# A nanobody interface on a Stenotrophomonas GNAT family protein

A phenylalanine projects from a helix of the target, a GNAT family protein from Stenotrophomonas, beside strands bearing leucines and a tyrosine. The binder is a nanobody (VHH) whose CDR loops cover this surface. All structures and binding outcomes here are computed predictions, and none comes from an experiment.

Target sequence: MQRSQLQYDNDRLLLGTFDADGILLDQLNVRLDCAHARSAELHWLHTVGCAQQRQLQATLRALCPFLFEQVGLRRVYSMLAPDASAQIVDTLHSIGFKQEGVLRDHHLDEAGWQDRQLYALTAPAWLQRQSAEN

Starting nanobody: QVQLQESGGGLVQAGGSLRLSCAASGSTSGIATMGWYRQAPGKQRELLASILRTGYAPYADSVKDRFTISRDNAKNTVYLQINSLKPEDTAVYYCNSYYFTSDFEYTGYWGQGTQVTVSS

The predicted pose of the binder on its target:
């Protein structure tokens, strides 16, 4: 059975998923911007393999209510590299994230500078979606 | 299980101040965040401020220049300093705490609330 842990470090929330042997499978970092901005960035880190879409979706479905409704964030966003899996993009869309733009020359890889795609979800959009799904 | 005990409410004249307190007891080691809400008659409950164990503390826009949230981790107590009070601040003020559990769920606990009444 996989286990999940939530840790706090200054401006970050770290959510890790581990297998039965204690090996880290996935890590989601939530980097909190300054408190006045009421926003946070999501970073996915895959240490052993790719996250399963169901597991990522379950994590975001639990995390978004906490961030928007308990912490009181206005906006949550992610900047996806060009090699981000379709599963991540599909999961973001399923939760209600929308693409807001492209960050040119924002990611350096072996082929050089690449663009990143900016995805975001706002608190009003989250709350509106929760009302429709009820 | 977590129990929350609010105190510090009361009747105050406009322009005055109050300090609300919320003490948490029970299984408190897993508390992720604590927050203050209020509900005026005929209105929905609104989040005023929250605070993480690290001191990260966002505020609702309507109160950010008058209210200050703080916490004492040793006492598992969170405070809300409410200054420059106006009659429209009259409401029941609620404390809440949340865990974010290891099973991708979270659990919230609520206090019973403390009344703040601001007279003209």
């Amino acid at each position: 059975m996989q286990r999940s842990q939530l840790q706090y470090d200054n401006d970050r929330l770290l959510l890790g998923t581990f297998d039965a042997d204690g090996i880290l499978l996935d890590q989601l970092n939530v980097r909190l911007d300054c408190a006045h901005a009421r926003s946070a960035e999501l970073h996915w880190l895959h240490t052993v393999g790719c996250a399963q879409q169901r597991q990522l979706q379950a994590t975001l479905r639990a995390l978004c209510p906490f961030l928007f409704e308990q912490v009181g964030l206005r906006r949550v966003y992610s900047m996806l590299a060009p090699d981000a899996s379709a599963q991540i993009v599909d999961t973001l869309h399923s939760i209600g994230f929308k693409q807001e733009g492209v960050l040119r020359d924002h990611h350096l890889d072996e082929a050089g500078w690449q663009d990143r795609q900016l995805y975001a979800l706002t608190a009003p959009a989250w709350l509106q979606r929760q009302s429709a799904e009820n | 299980q977590v129990q929350l005990q609010e105190s510090g409410g009361g009747l105050v004249q406009a322009g005055g101040s109050l300090r609300l307190s919320c003490a948490a007891s029970g299984s408190t080691s897993g508390i992720a965040t604590m927050g203050w809400y209020r509900q005026a008659p005929g209105k929905q409950r609104e989040l005023l401020a929250s605070i993480l164990r690290t001191g990260y503390a966002p505020y609702a826009d309507s109160v950010k220049d008058r209210f200050t949230i703080s916490r004492d981790n040793a006492k598992n107590t969170v405070y809300l300093q409410i200054n420059s009070l106006k009659p429209e601040d009259t409401a029941v003020y609620y404390c809440n705490s949340y865990y974010f559990t290891s099973d991708f769920e979270y659990t919230g606990y609520w206090g019973q609330g403390t009344q703040v009444t601001v007279s003209s």

Residues are numbered sequentially along each chain, not by an antibody scheme. Mutations are always in the binder, and each design is built on and compared with the best so far, the incumbent.

## CDR2 and the end of the target helix

P58N, in CDR2, leaves predicted affinity essentially unchanged. Pro58 rests on target Val71, and asparagine keeps that contact while reaching Gly72. Binder Ser50 moves its hydrogen bond from the backbone of Val71 to that of Gln70, and binder Ile31 and Arg53 engage target Tyr8, but binder Asp61 loses its salt bridge to Arg38. Gains and losses appear to cancel, and the starting design stays the incumbent.

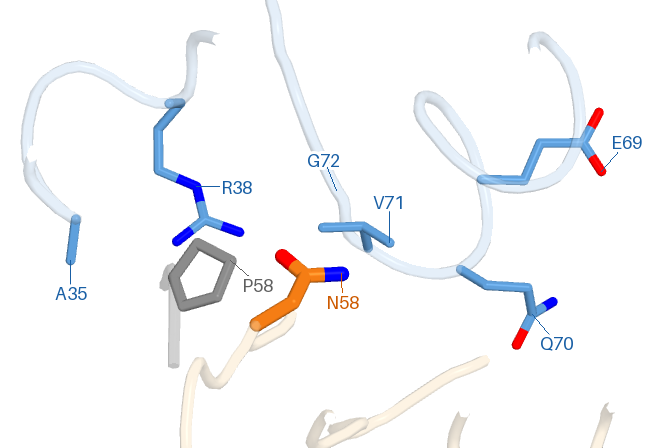
P58N beside target Arg38, Val71 and Gly72, with the old side chain gray, the new one orange and target residues blue. Each close-up shows one of several predicted models, with close polar atoms joined by dashes; some don't hold up in repeat predictions, and the text doesn't count them.

A32I, P58M and S102Q together are predicted to impair binding. In the incumbent, CDR1 Ala32 touches target Tyr8 and Phe66, Pro58 touches Val71, and CDR3 Ser102 pairs backbone to backbone with Ser4. Each replacement is larger, so crowding is possible, but the design has no reliable pose and no single mutation can be blamed.

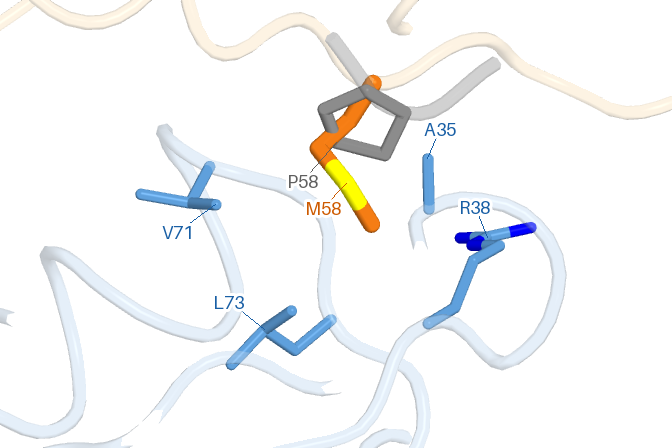
P58M with target Ala35, Arg38, Val71 and Leu73.

## CDR3 against the helix face

F100Y, in CDR3, is expected to give a weaker binder and is set aside. Phe100 lies against target Leu6 and Phe66, and the tyrosine design cannot be placed with confidence. With the ring in this nonpolar setting, an added hydroxyl may lack a partner.

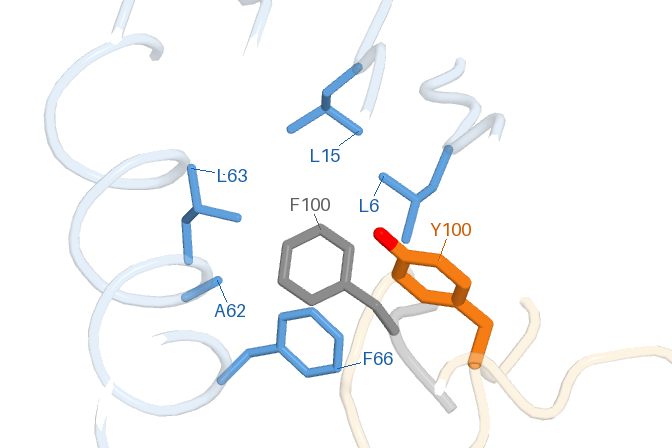
F100Y overlaid on the incumbent's pose, near target Leu6, Leu15 and Phe66.

With Y106F, also in CDR3, predicted affinity increases. Tyr106 has no consistent contact, whereas Phe106 meets target Phe66, plausibly because a ring without a hydroxyl is easier to bury there. Binder Phe100 leaves Phe66 and now lies on Gln5, Leu6 and Leu15 of the target's strands. This design becomes the incumbent.

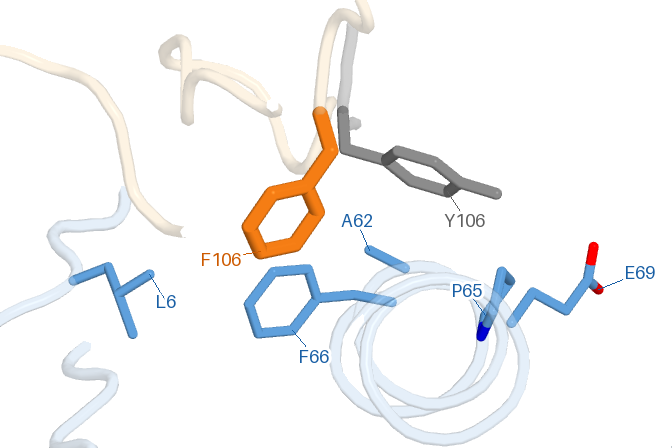
Y106F with target Leu6, Ala62 and Phe66.

F106L is computed to be strongly unfavorable, so Phe106 stays. No dependable pose remains to replace the ring's contact with target Phe66. Leucine is nonpolar but smaller and branched, which suggests that the position needs a flat aromatic face as well as hydrophobicity.

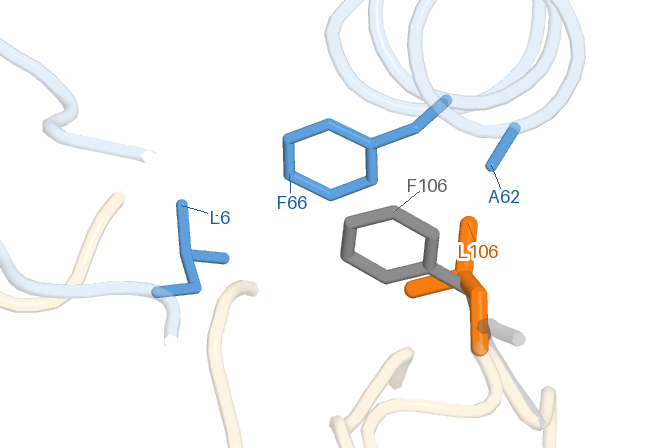
F106L overlaid on the incumbent's pose, near target Leu6, Ala62 and Phe66.

The combination of Y56G, F100L and F106Y is expected to hurt badly. It removes the CDR2 ring that covers target Leu32, Ala35 and Leu73, shrinks the side chain on Gln5, Leu6 and Leu15, and restores the hydroxyl beside Phe66. The pose becomes uncertain, and the effects cannot be separated.

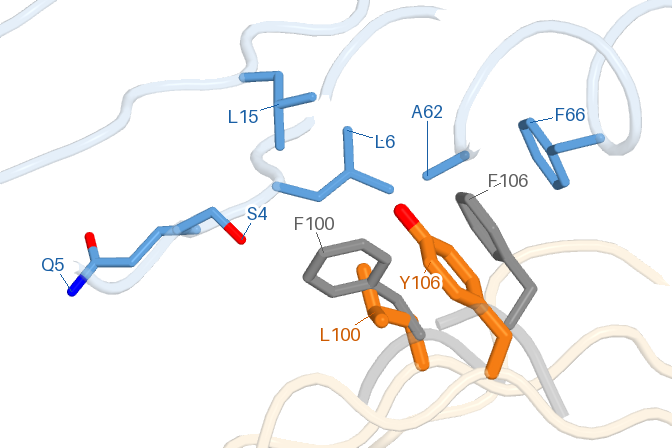
F106Y and F100L overlaid on the incumbent's pose, near target Gln5, Leu6, Leu15 and Phe66.

## The nonpolar patch under CDR2

Predicted affinity decreases sharply with Y56E. Tyr56 spreads over target Leu32, Ala35 and Leu73, while the glutamate design finds no convincing placement. A carboxylate probably cannot replace that broad nonpolar contact, and it may be repelled by nearby target Asp33.

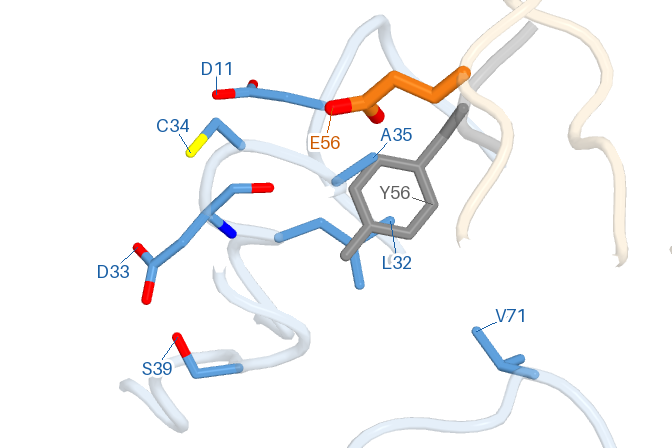
Y56E overlaid on the incumbent's pose, near target Leu32, Asp33, Ala35 and Val71.

L52D is predicted to impair binding severely. Leu52 sits between target Tyr8 and Val71, and with aspartate the complex is no longer modelled reliably. The likely cost is stripping water from a charge that neither neighbor can neutralize. The Y106F design remains the incumbent.

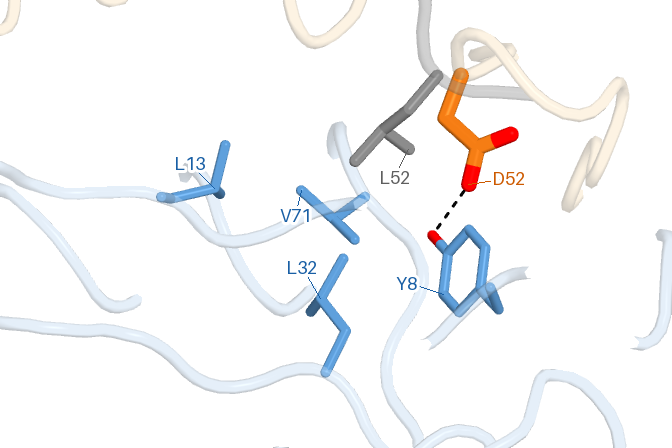
L52D with target Tyr8, Leu13, Leu32 and Val71.

## CDR3 along the N-terminal strand

F100Y, now on the Phe106 background, is predicted to improve binding. Tyr100 keeps the contacts with target Gln5, Leu6 and Leu15, and both touches and hydrogen bonds to Ser4. Binder Phe106 also extends onto Ala62 and Leu63. The reversal from the earlier result probably reflects the ring's shift away from Phe66, toward a place where a hydroxyl is tolerated. This design is the new incumbent.

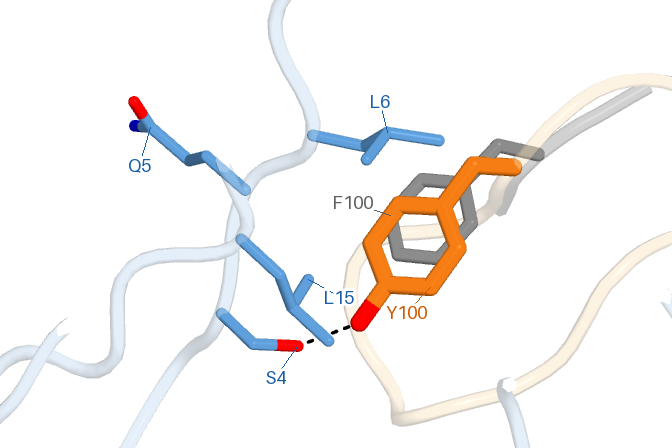
F100Y with target Ser4, Gln5, Leu6 and Leu15.

D103S is expected to yield a much weaker binder and is dropped. Asp103 only grazes target Ser4, yet the serine design has no trustworthy pose. The contacts do not explain so large an effect.

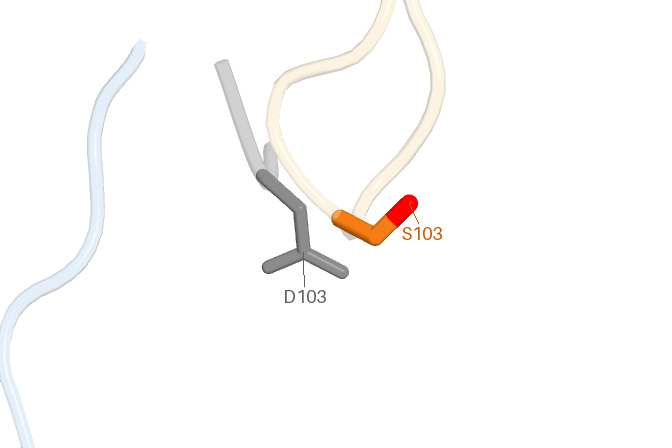
D103S overlaid on the incumbent's pose, with no target residue close enough to draw.

R53I, P58N and F104G together are computed to be strongly favorable, and all are carried forward. In CDR2, Arg53 has no steady partner, while Ile53 offers a nonpolar surface to target Tyr8. Asn58 keeps the proline's contact with Val71, reaches Gly72 and hydrogen bonds to Arg38. In CDR3, Phe104 gives up its packing against Ser4 and Thr59, and Gly104 forms a backbone hydrogen bond to Ser4, perhaps because glycine lets the loop approach the strand.

Binder Leu52 also gains target Leu13, Leu32 and Phe66, while binder Tyr37 and Ser50 lose hydrogen bonds to the backbones of Glu69 and Val71. P58N alone made no predicted difference on the starting design, and the gain cannot be assigned to any one mutation.

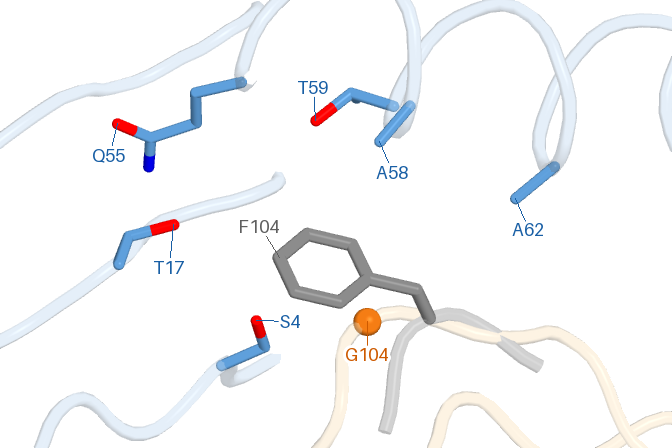
F104G with target Ser4, Thr59 and Ala62.

## CDR1 and the rim of the site

T33L, T54N and D103G in combination lower predicted affinity. CDR1 Leu33 keeps the threonine's contact with target Phe66 and adds Gln70 and Val71. CDR2 Asn54 stays on Tyr8 but trades packing against Asn10 for a hydrogen bond to its backbone, and position 103 still only brushes Ser4. Binder Tyr56 and Ala57 both lose Arg38, so the added contacts may come at the price of displacing CDR2. The incumbent stands.

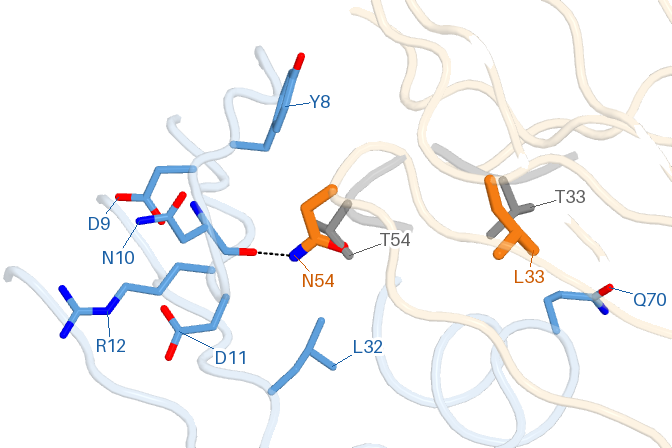
T54N and T33L with target Tyr8, Asn10, Leu32 and Gln70.

A32I alone is expected to hurt and is not kept. Ala32 touches target Phe66, and isoleucine reaches Leu6 as well. However, binder Leu52 loses Phe66, and Tyr56 and Ala57 again lose Arg38. The extra bulk in CDR1 may push the neighboring loop out of position.

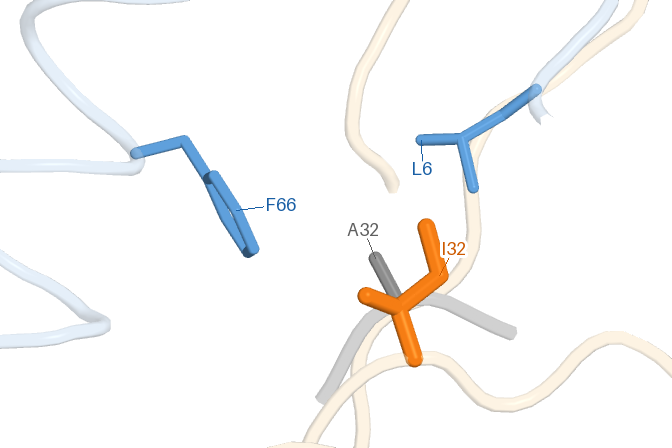
A32I with target Leu6 and Phe66.

A57R, in CDR2, is computed to be about neutral, leaving the incumbent in place. The backbone hydrogen bond from Ala57 to target Arg38 disappears, as does the contact of binder Tyr56 with that residue, and the new arginine finds no lasting partner. Losing these Arg38 contacts is therefore unlikely to explain the preceding two results by itself.

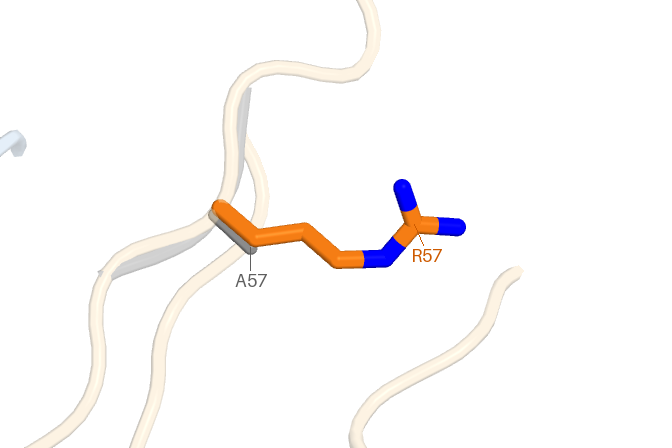
A57R, with no target residue close enough to draw.

D103G brings no appreciable change in predicted affinity and is not adopted. Glycine, like aspartate, hardly meets target Ser4, and framework Asn73 of the binder gains a hydrogen bond to Tyr8. The carboxylate thus seems dispensable on this background, which leaves the earlier serine result unexplained.

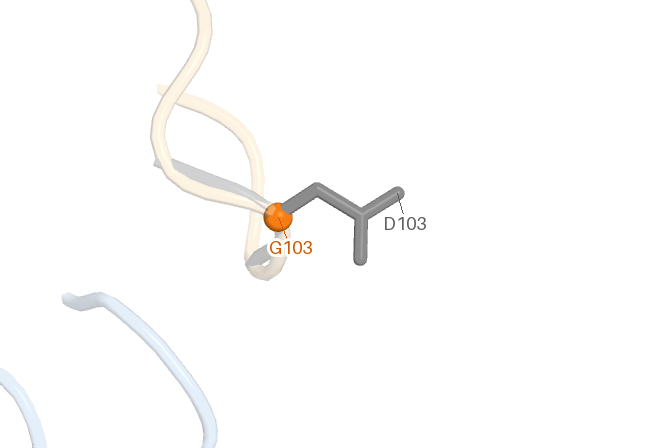
D103G, with no target residue close enough to draw.

## The whole interface

The best design carries R53I, P58N, F100Y, F104G and Y106F. It is expected to be a much stronger binder than the start, and its interface is modelled with confidence.

Final nanobody: QVQLQESGGGLVQAGGSLRLSCAASGSTSGIATMGWYRQAPGKQRELLASILITGYANYADSVKDRFTISRDNAKNTVYLQINSLKPEDTAVYYCNSYYYTSDGEFTGYWGQGTQVTVSS

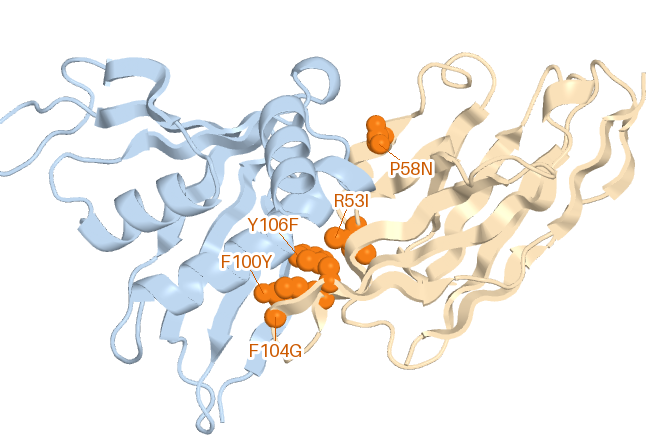
The final complex, with the target pale blue, the binder pale orange and side chains that differ from the start as orange spheres.

The predictions favor nonpolar coverage of target Phe66 and its surroundings. Binder position 106 does best with phenylalanine, against Ala62, Leu63 and Phe66. Position 52 suits a leucine among Leu13, Leu32, Phe66 and Val71, and position 56 a tyrosine across Leu32, Ala35 and Leu73. Tyrosine at 100 is preferred over Leu6 and Leu15, but only with Phe106 in place.

At the edges, the favored design binds target Ser4 through the backbones of Ser102 and Gly104, covers Tyr8 with Ile53, and hydrogen bonds to Arg38 through Asn58, although the mutations at 53, 58 and 104 are supported only as a set. The predictions argue against acidic side chains at 52 and 56, leucine or tyrosine at 106, serine at 103, and enlarging Ala32 to isoleucine.